# Interface substitutions in a minibinder against an 11.5 kDa baculovirus protein

The starting design was a 74-residue minibinder that laid two helices against the uncharacterized 11.5 kDa protein in the IAP2-VLF1 intergenic region of Autographa californica nuclear polyhedrosis virus. All structures and effects described here came from computer predictions of the complex, not from measurements.

Target sequence: MNTSVDVVTKLIHLQNNVLDIMREVDQYLNSDTPDYTIESLNAPGKQFDFLDEMLTKKLIESNAIVFDEKSKNLKIIHNNINMCLNWCINLITIKHYVQ

Starting binder sequence: MTKEEEKELADKITRLRKKLEALNAEWAKEALEDAKTGEDPKRLQELLAELRALRPEILEVVKMGEEFIKKVMQ

Co-folded model of the target and the binder:
């Protein structure tokens, strides 16, 4: 059952995930001079694969949300989430390609 | 959240989305050209910098969205 509260809950979850992913993307973009340690995910290719997988999964979760007439004003937030996800995807894809 | 604030958020999201679509289209074109010629990816580096420069506007819109959600939950 897909209520307005249920949609809000899904959107809050995705929003928090996007903020976390944005921080990880910042780390990836600033890794031009990484001093790799045994504790990190470390090679730029492995960071890209991890972030690409995370972003793809969140885009799928976002696209699965169903909006009804009571929740259609929440599409503004959904559009915002998708925009942020696409921004992150563009960033890491270009960074990966040019490195 | 008033109808005016909701419209302002929607307009900001639309403007940023259009910028992202334009940059993505240009990136695809430049990457294809680079694959054909093997030339210096200087324009791709510039496109990356343009995308990174959007961060302050992106964060502003994220923050506005968080406030919108808080009001809907009340």
């Amino acid at each position: 059952m897909n209520t307005s509260v249920d949609v809000v809950t899904k959107l809050i979850h995705l929003q928090n995930n996007v903020l976390d992913i944005m921080r990880e993307v910042d780390q990836y973009l600033n890794s031009d001079t990484p001093d790799y340690t045994i504790e990190s995910l470390n090679a730029p290719g492995k960071q890209f694969d991890f972030l690409d997988e995370m972003l793809t999964k969140k885009l799928i979760e976002s696209n699965a949300i169903v909006f009804d007439e009571k929740s259609k004003n929440l599409k503004i937030i959904h559009n915002n989430i998708n925009m942020c996800l696409n921004w992150c995807i563009n960033l890491i894809t270009i960074k990966h390609y040019v490195q | 959240m008033t109808k005016e604030e909701e419209k302002e958020l929607a307009d900001k999201i639309t403007r940023l989305r259009k910028k992202l679509e334009a940059l993505n289209a240009e990136w695809a074109k430049e990457a294809l050209e680079d694959a054909k010629t093997g030339e210096d990816p200087k324009r791709l580096q510039e496109l990356l910098a343009e995308l990174r420069a959007l961060r302050p506007e992106i964060l502003e819109v994220v923050k506005m969205g968080e406030e919108f959600i808080k009001k809907v939950m009340q």

Binder helix 1 followed the target helix running from Ile76 to Tyr97, with binder Ile13 near one end, Leu20 in the middle and Trp27 toward the other. Helix 2 came back alongside it, passing target Val98, Trp87 and Ile77 and reaching across to target Asp26, Met22 and Ile12.

Every substitution below was made in the binder, and each mutant was compared with the template, the best design up to that point.

## The helix ends and the face of helix 1

Gln45→Asn + Met73→Lys was predicted to diminish binding. Binder Gln45 had rested on target Val98, and binder Met73 on target Val8 and Ile12, but the mutant could not be placed reliably on the target. A charged lysine may have suited that nonpolar patch poorly, although the substitutions were not separated.

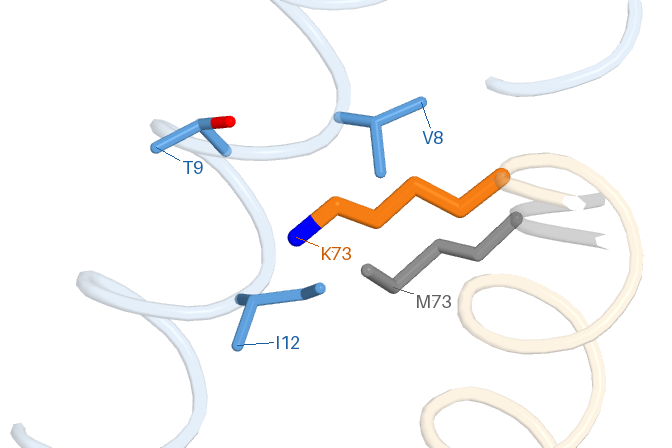
Met73→Lys near target Val8, Thr9 and Ile12, with the old side chain gray, the new one orange and target residues blue. Only one of the repeated predictions is pictured each time, with dashes for its possible hydrogen bonds; the text follows the consensus of the predictions, so the two can differ.

Leu20→Val + Trp27→Tyr was predicted to boost binding greatly and became the template. The valine kept the contact with target Trp87 but let go of Met83, while the tyrosine covered target Thr93 and Ile94 as tryptophan had. Binder Ile58 also reached target Met22. Smaller side chains may have let the helices settle better, but neither substitution could be credited alone.

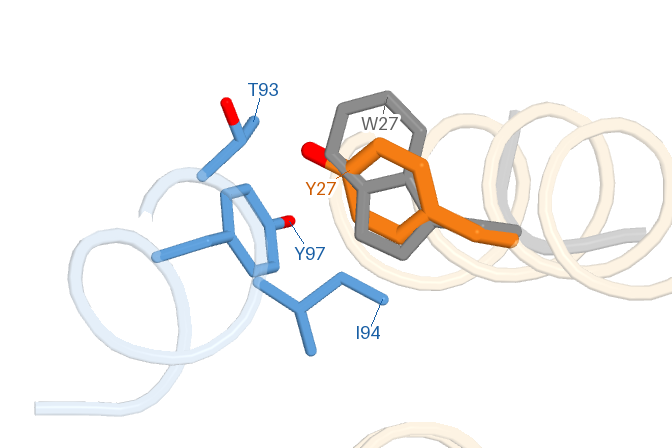
Trp27→Tyr beside target Thr93, Ile94 and Tyr97.

Leu9→Lys + Gln45→Asn was predicted to be harmless but no help, and the template stayed. The lysine gave up leucine's contact with target Ile76, and the shorter asparagine only grazed target Val98. Binder Ile13 lost its packing too. New contacts, including a salt bridge from binder Arg52 to target Asp26, may have compensated.

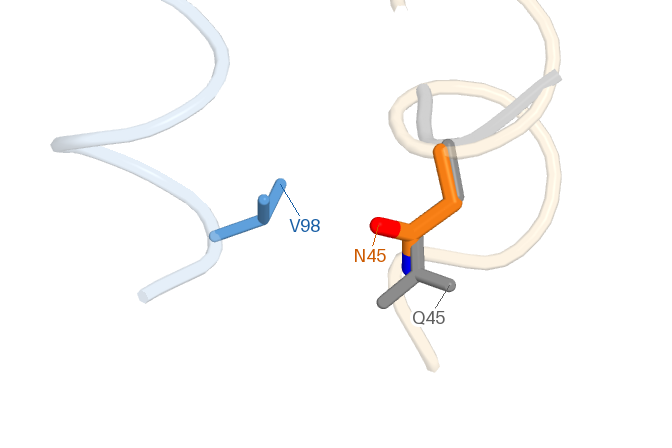
Gln45→Asn next to target Val98.

For Glu8→Lys + Asn24→Asp + Val72→Ile, the prediction was a large boost in binding, and all three were carried forward. Binder position 8 had no stable partner before or after, position 24 stayed on target Asn90, and position 72 stayed on target Leu74. Binder Ala10 and Phe68 picked up target Ile76. These modest changes did not explain so large a gain.

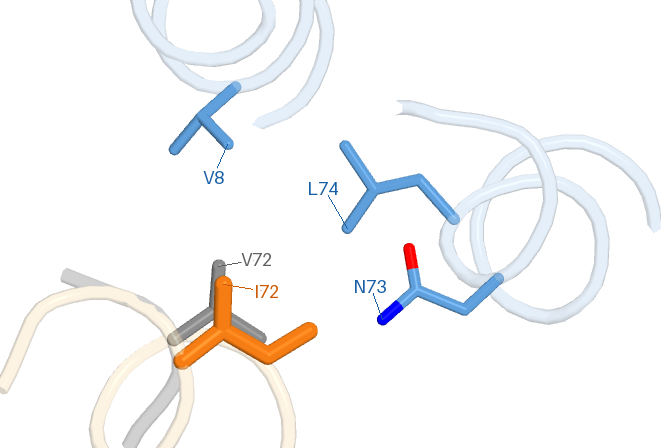
Val72→Ile among target Val8, Asn73 and Leu74.

Ala31→Val + Ile58→Leu + Ile72→Asn was predicted to be harmful. Binder position 31 lost its backbone hydrogen bond to target Tyr97, and position 58 exchanged target Met22 for Cys84. The asparagine formed a hydrogen bond to target Asn73 but put a polar amide against target Leu74, possibly a poor trade for a hydrophobic contact.

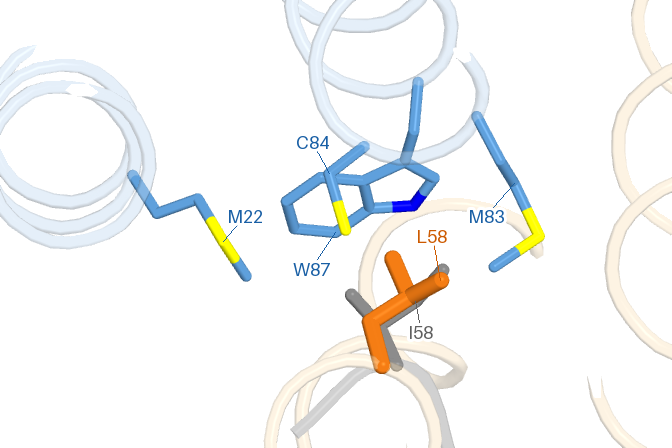
Ile58→Leu among target Met22, Met83, Cys84 and Trp87.

## The rim near target Ile76 and Gln15

Ala10→Lys + Glu33→Ala left predicted binding about the same and was not kept. The lysine lay against target Ile76 as alanine had, presumably using the hydrocarbon part of its side chain. Binder position 33 had no lasting contact with the target in either form.

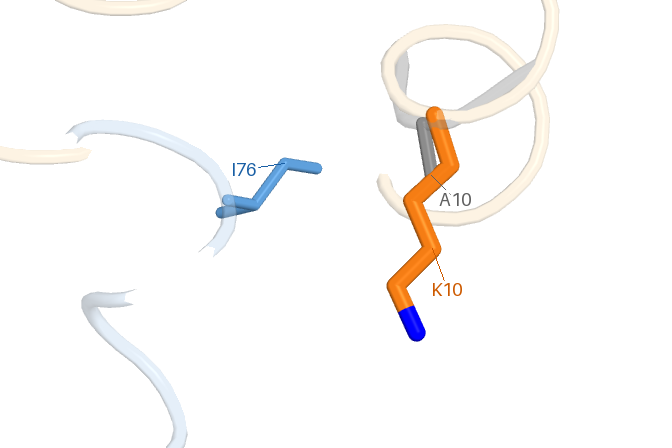
Ala10→Lys against target Ile76.

Ala10→Lys + Lys19→Arg was predicted to diminish binding. Binder Lys10 again met target Ile76, and position 19 remained outside the interface, while binder Ile13 slipped off target Asn79. The contrast with the previous mutant suggested that the accompanying substitution mattered, although the contacts did not show how.

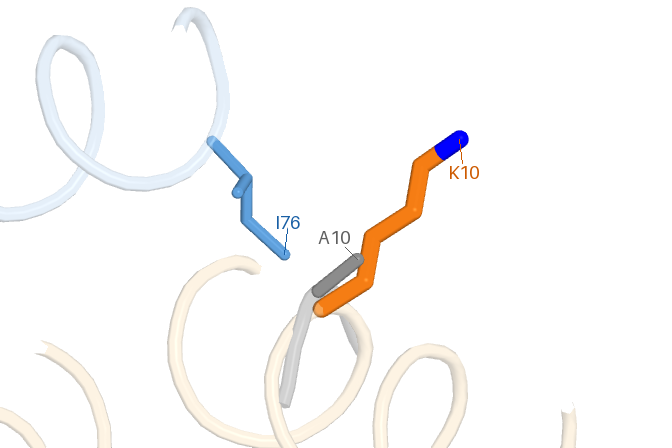
Ala10→Lys and neighbouring target Ile76.

Glu6→Lys + Glu66→Gln was predicted to be very harmful. Both positions only brushed the target before and after, the first near target Ile76 and the second near target Gln15 and Leu19. Binder Ala10 and Phe68 lost target Ile76, and binder Leu59 lost target Met22. Removing two negative charges and adding a positive one may have disturbed how the binder sat.

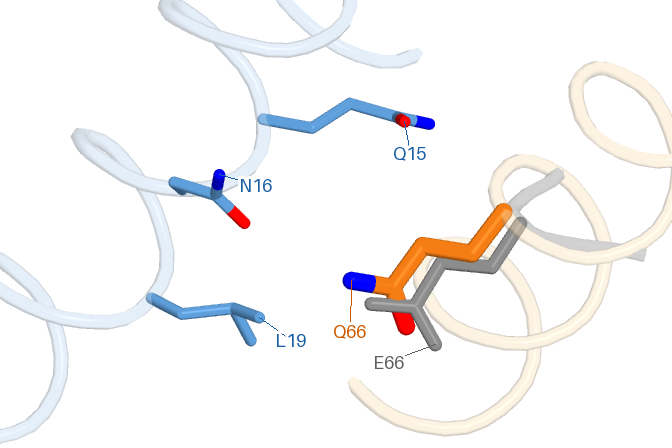
Glu66→Gln near target Gln15, Asn16 and Leu19.

## Along the target helix from Asn73 to Val98

With Gln45→Asp + Val61→Ile, binding was predicted to diminish. The aspartate scarcely reached target Val98, where glutamine had packed. The isoleucine kept the backbone hydrogen bond to target Asn80 and added Met83 and Cys84, yet binder Val20 came off target Trp87, and binder Ala10 and Phe68 came off target Ile76. Extra bulk in the middle may have cost packing elsewhere.

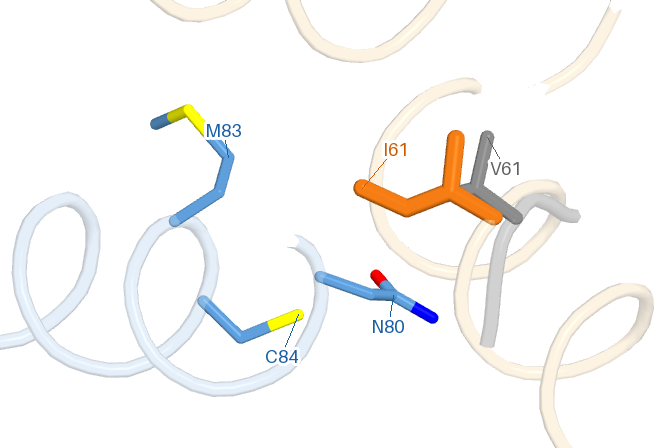
Val61→Ile facing target Asn80, Met83 and Cys84.

Val20→Leu + Tyr27→Phe + Asp34→Leu was predicted to diminish binding sharply. Binder position 20 still met target Trp87. The phenylalanine, lacking a hydroxyl, held target Thr93 and Ile94 but lost Tyr97, and binder Leu34 offered that same tyrosine only packing in place of a hydrogen bond. Losing polar groups there was a plausible cause, though the restored bulk at position 20 may also have counted.

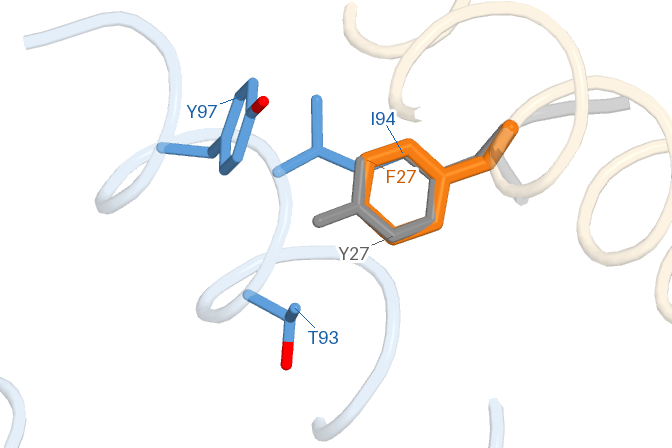
Tyr27→Phe beside target Thr93, Ile94 and Tyr97.

Asp24→Phe + Phe68→Met was predicted to be highly harmful. Binder Asp24 had sat on target Asn90, and binder Phe68 on target Ile76 and Ile77. No dependable arrangement emerged for the mutant, so crowding of the polar target Asn90 by the new aromatic ring remained a conjecture.

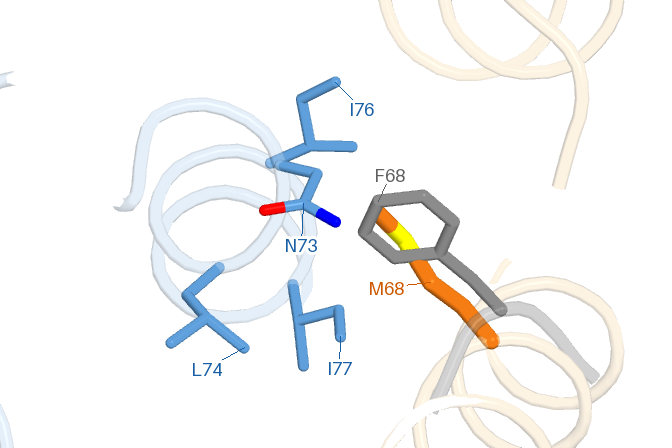
Phe68→Met near target Asn73, Leu74, Ile76 and Ile77.

For Leu16→Ile + Gly65→Lys, the prediction was greatly diminished binding. Binder Leu16 had leaned on target Met83, and binder Gly65 had skimmed target Gln15 and Ile77. The mutant's placement was too uncertain to assign contacts. A long, charged side chain may not have fitted where glycine had been, and the β-branched isoleucine may have suited helix 1 less well.

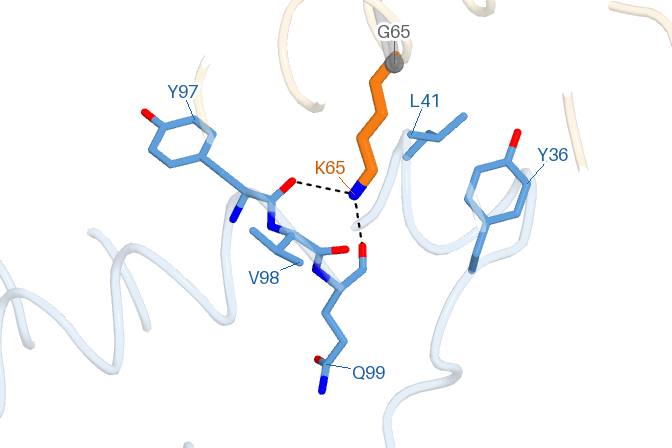
Gly65→Lys with target Tyr36, Leu41, Tyr97, Val98 and Gln99, the old binder laid onto the new pose.

Ala10→Lys + Leu16→Lys was predicted to be helpful and became the template. Binder position 10 traded packing on target Ile76 for a hydrogen bond to target Asn73, while position 16 left target Met83. Binder Glu6 also bonded to target Asn73, and binder Arg17 took up target Asn79 and Met83. The Lys10 substitution had brought no gain with its earlier partners, so the benefit probably depended on Lys16, alone or in combination, reseating helix 1.

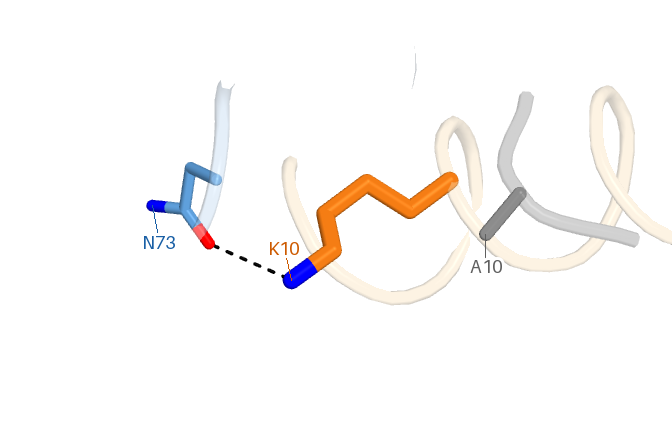
Ala10→Lys beside target Asn73, the old binder laid onto the new pose.

## Around target Met83, Trp87 and Asn90

Val20→Phe + Lys36→Ile was predicted to be harmless, without improving on the template. Binder position 20 now faced target Met83, which either side chain could reach. The isoleucine dropped lysine's contact with target Tyr97, and the hydrogen bonds to target Asn73 disappeared. Binder Leu44 moved onto target Ile94 and Tyr97, perhaps balancing the losses.

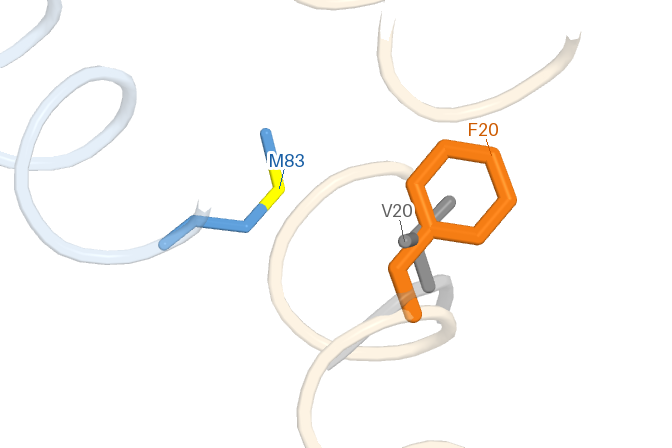
Val20→Phe against target Met83.

Ala28→Lys + Phe68→Ser made little difference to predicted binding and was set aside. The lysine added a hydrogen bond to the existing contact with target Asn90. The small serine barely reached target Ile76, whereas phenylalanine had covered it and Asn73. Gain and loss may have cancelled, or both may have been minor.

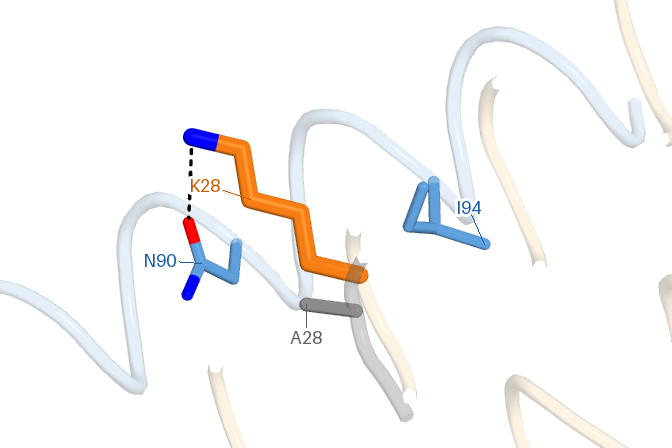
Ala28→Lys near target Asn90 and Ile94.

Glu21→Val + Ala31→Thr + Arg55→Glu was predicted to be neutral, leaving the template in place. The positions kept their respective partners, target Met83, Ile94 and Trp87. Binder Glu55 brought a negative charge close to target Asp26, normally unfavourable, but new packing by binder Leu48 on target Leu91, Ile94 and Lys95 may have offset it.

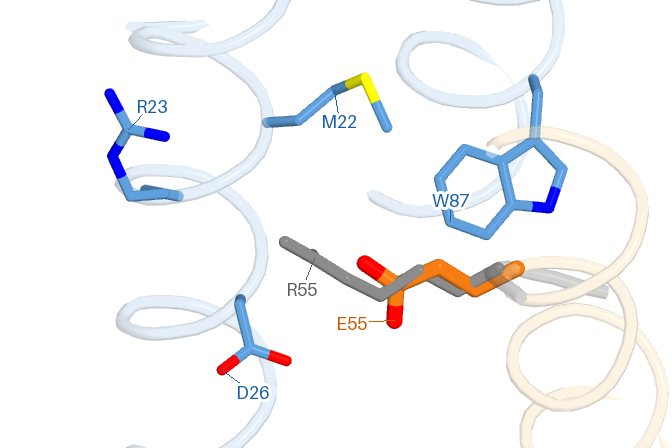
Arg55→Glu among target Met22, Arg23, Asp26 and Trp87.

## The C-terminal ends of the binder helices

Glu33→Lys + Gly65→Ala was predicted neither to boost nor to diminish binding and was not adopted. Binder position 33 still had no steady partner. The alanine settled on target Ile76, where glycine had only edged toward target Ile77 and Asn80, suggesting room for a methyl group in this template.

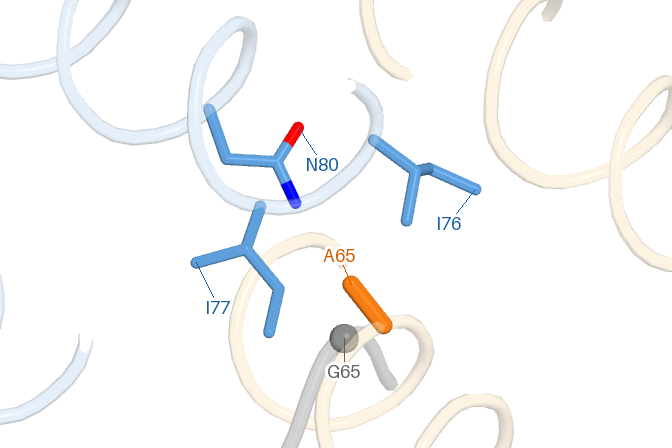
Gly65→Ala near target Ile76, Ile77 and Asn80.

Lys36→Tyr + Phe68→Ser was predicted to be harmless, with no gain to carry forward. The tyrosine did not keep lysine's contact with target Tyr97, and the serine again gave up most of the packing on target Asn73 and Ile76. Binder Ile69 and Met73 reached target Asn73 and Leu74, respectively, and may have filled in for the missing ring.

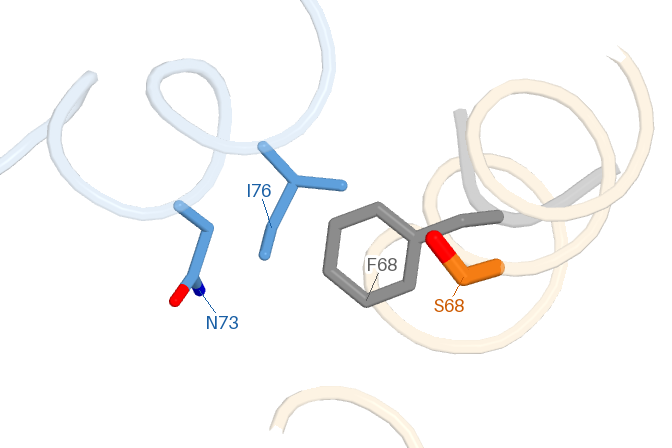
Phe68→Ser beside target Asn73 and Ile76.

## The whole interface

The best design carried Glu8→Lys + Ala10→Lys + Leu16→Lys + Leu20→Val + Asn24→Asp + Trp27→Tyr + Val72→Ile. Its interface was modelled with confidence, and it was predicted to bind far better than the starting design.

Final binder sequence: MTKEEEKKLKDKITRKRKKVEALDAEYAKEALEDAKTGEDPKRLQELLAELRALRPEILEVVKMGEEFIKKIMQ

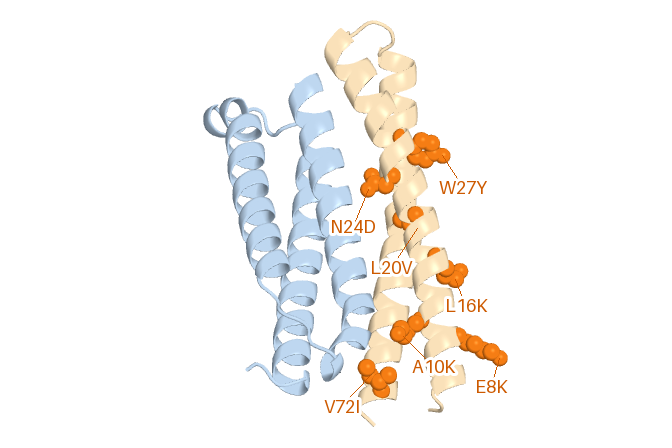
The final complex, with the target pale blue, the binder pale orange and side chains that differ from the start as orange spheres.

The predictions favoured a hydrophobic strip along the target helix. Binder Ile13 and Ile69 covered target Ile76 and Ile77; binder Val20, Ile58 and Val61 gathered around target Met83 and Trp87; and binder Ala31, Leu32 and Leu44 lined the stretch from target Thr93 to Val98. Polar partners bordered it: binder Glu6 and Lys10 for target Asn73, binder Asp24 for target Asn90, binder Arg52 for target Asp26 and Asn30, and binder Glu66 for target Gln15. In the final template, binder positions 20, 36, 55 and 68 accepted quite different side chains.

The predictions disfavoured mutants with lysine at binder position 65 or 73, phenylalanine at 24, isoleucine at 61 or asparagine at 72, as well as those that removed the glutamates at 6 and 66 or the polar groups at 27 and 34. Because substitutions always came in groups, these were warnings about combinations. Overall, the favoured binder had modestly sized nonpolar side chains in the centre, a small residue at position 65 and hydrogen-bonding groups along the rim.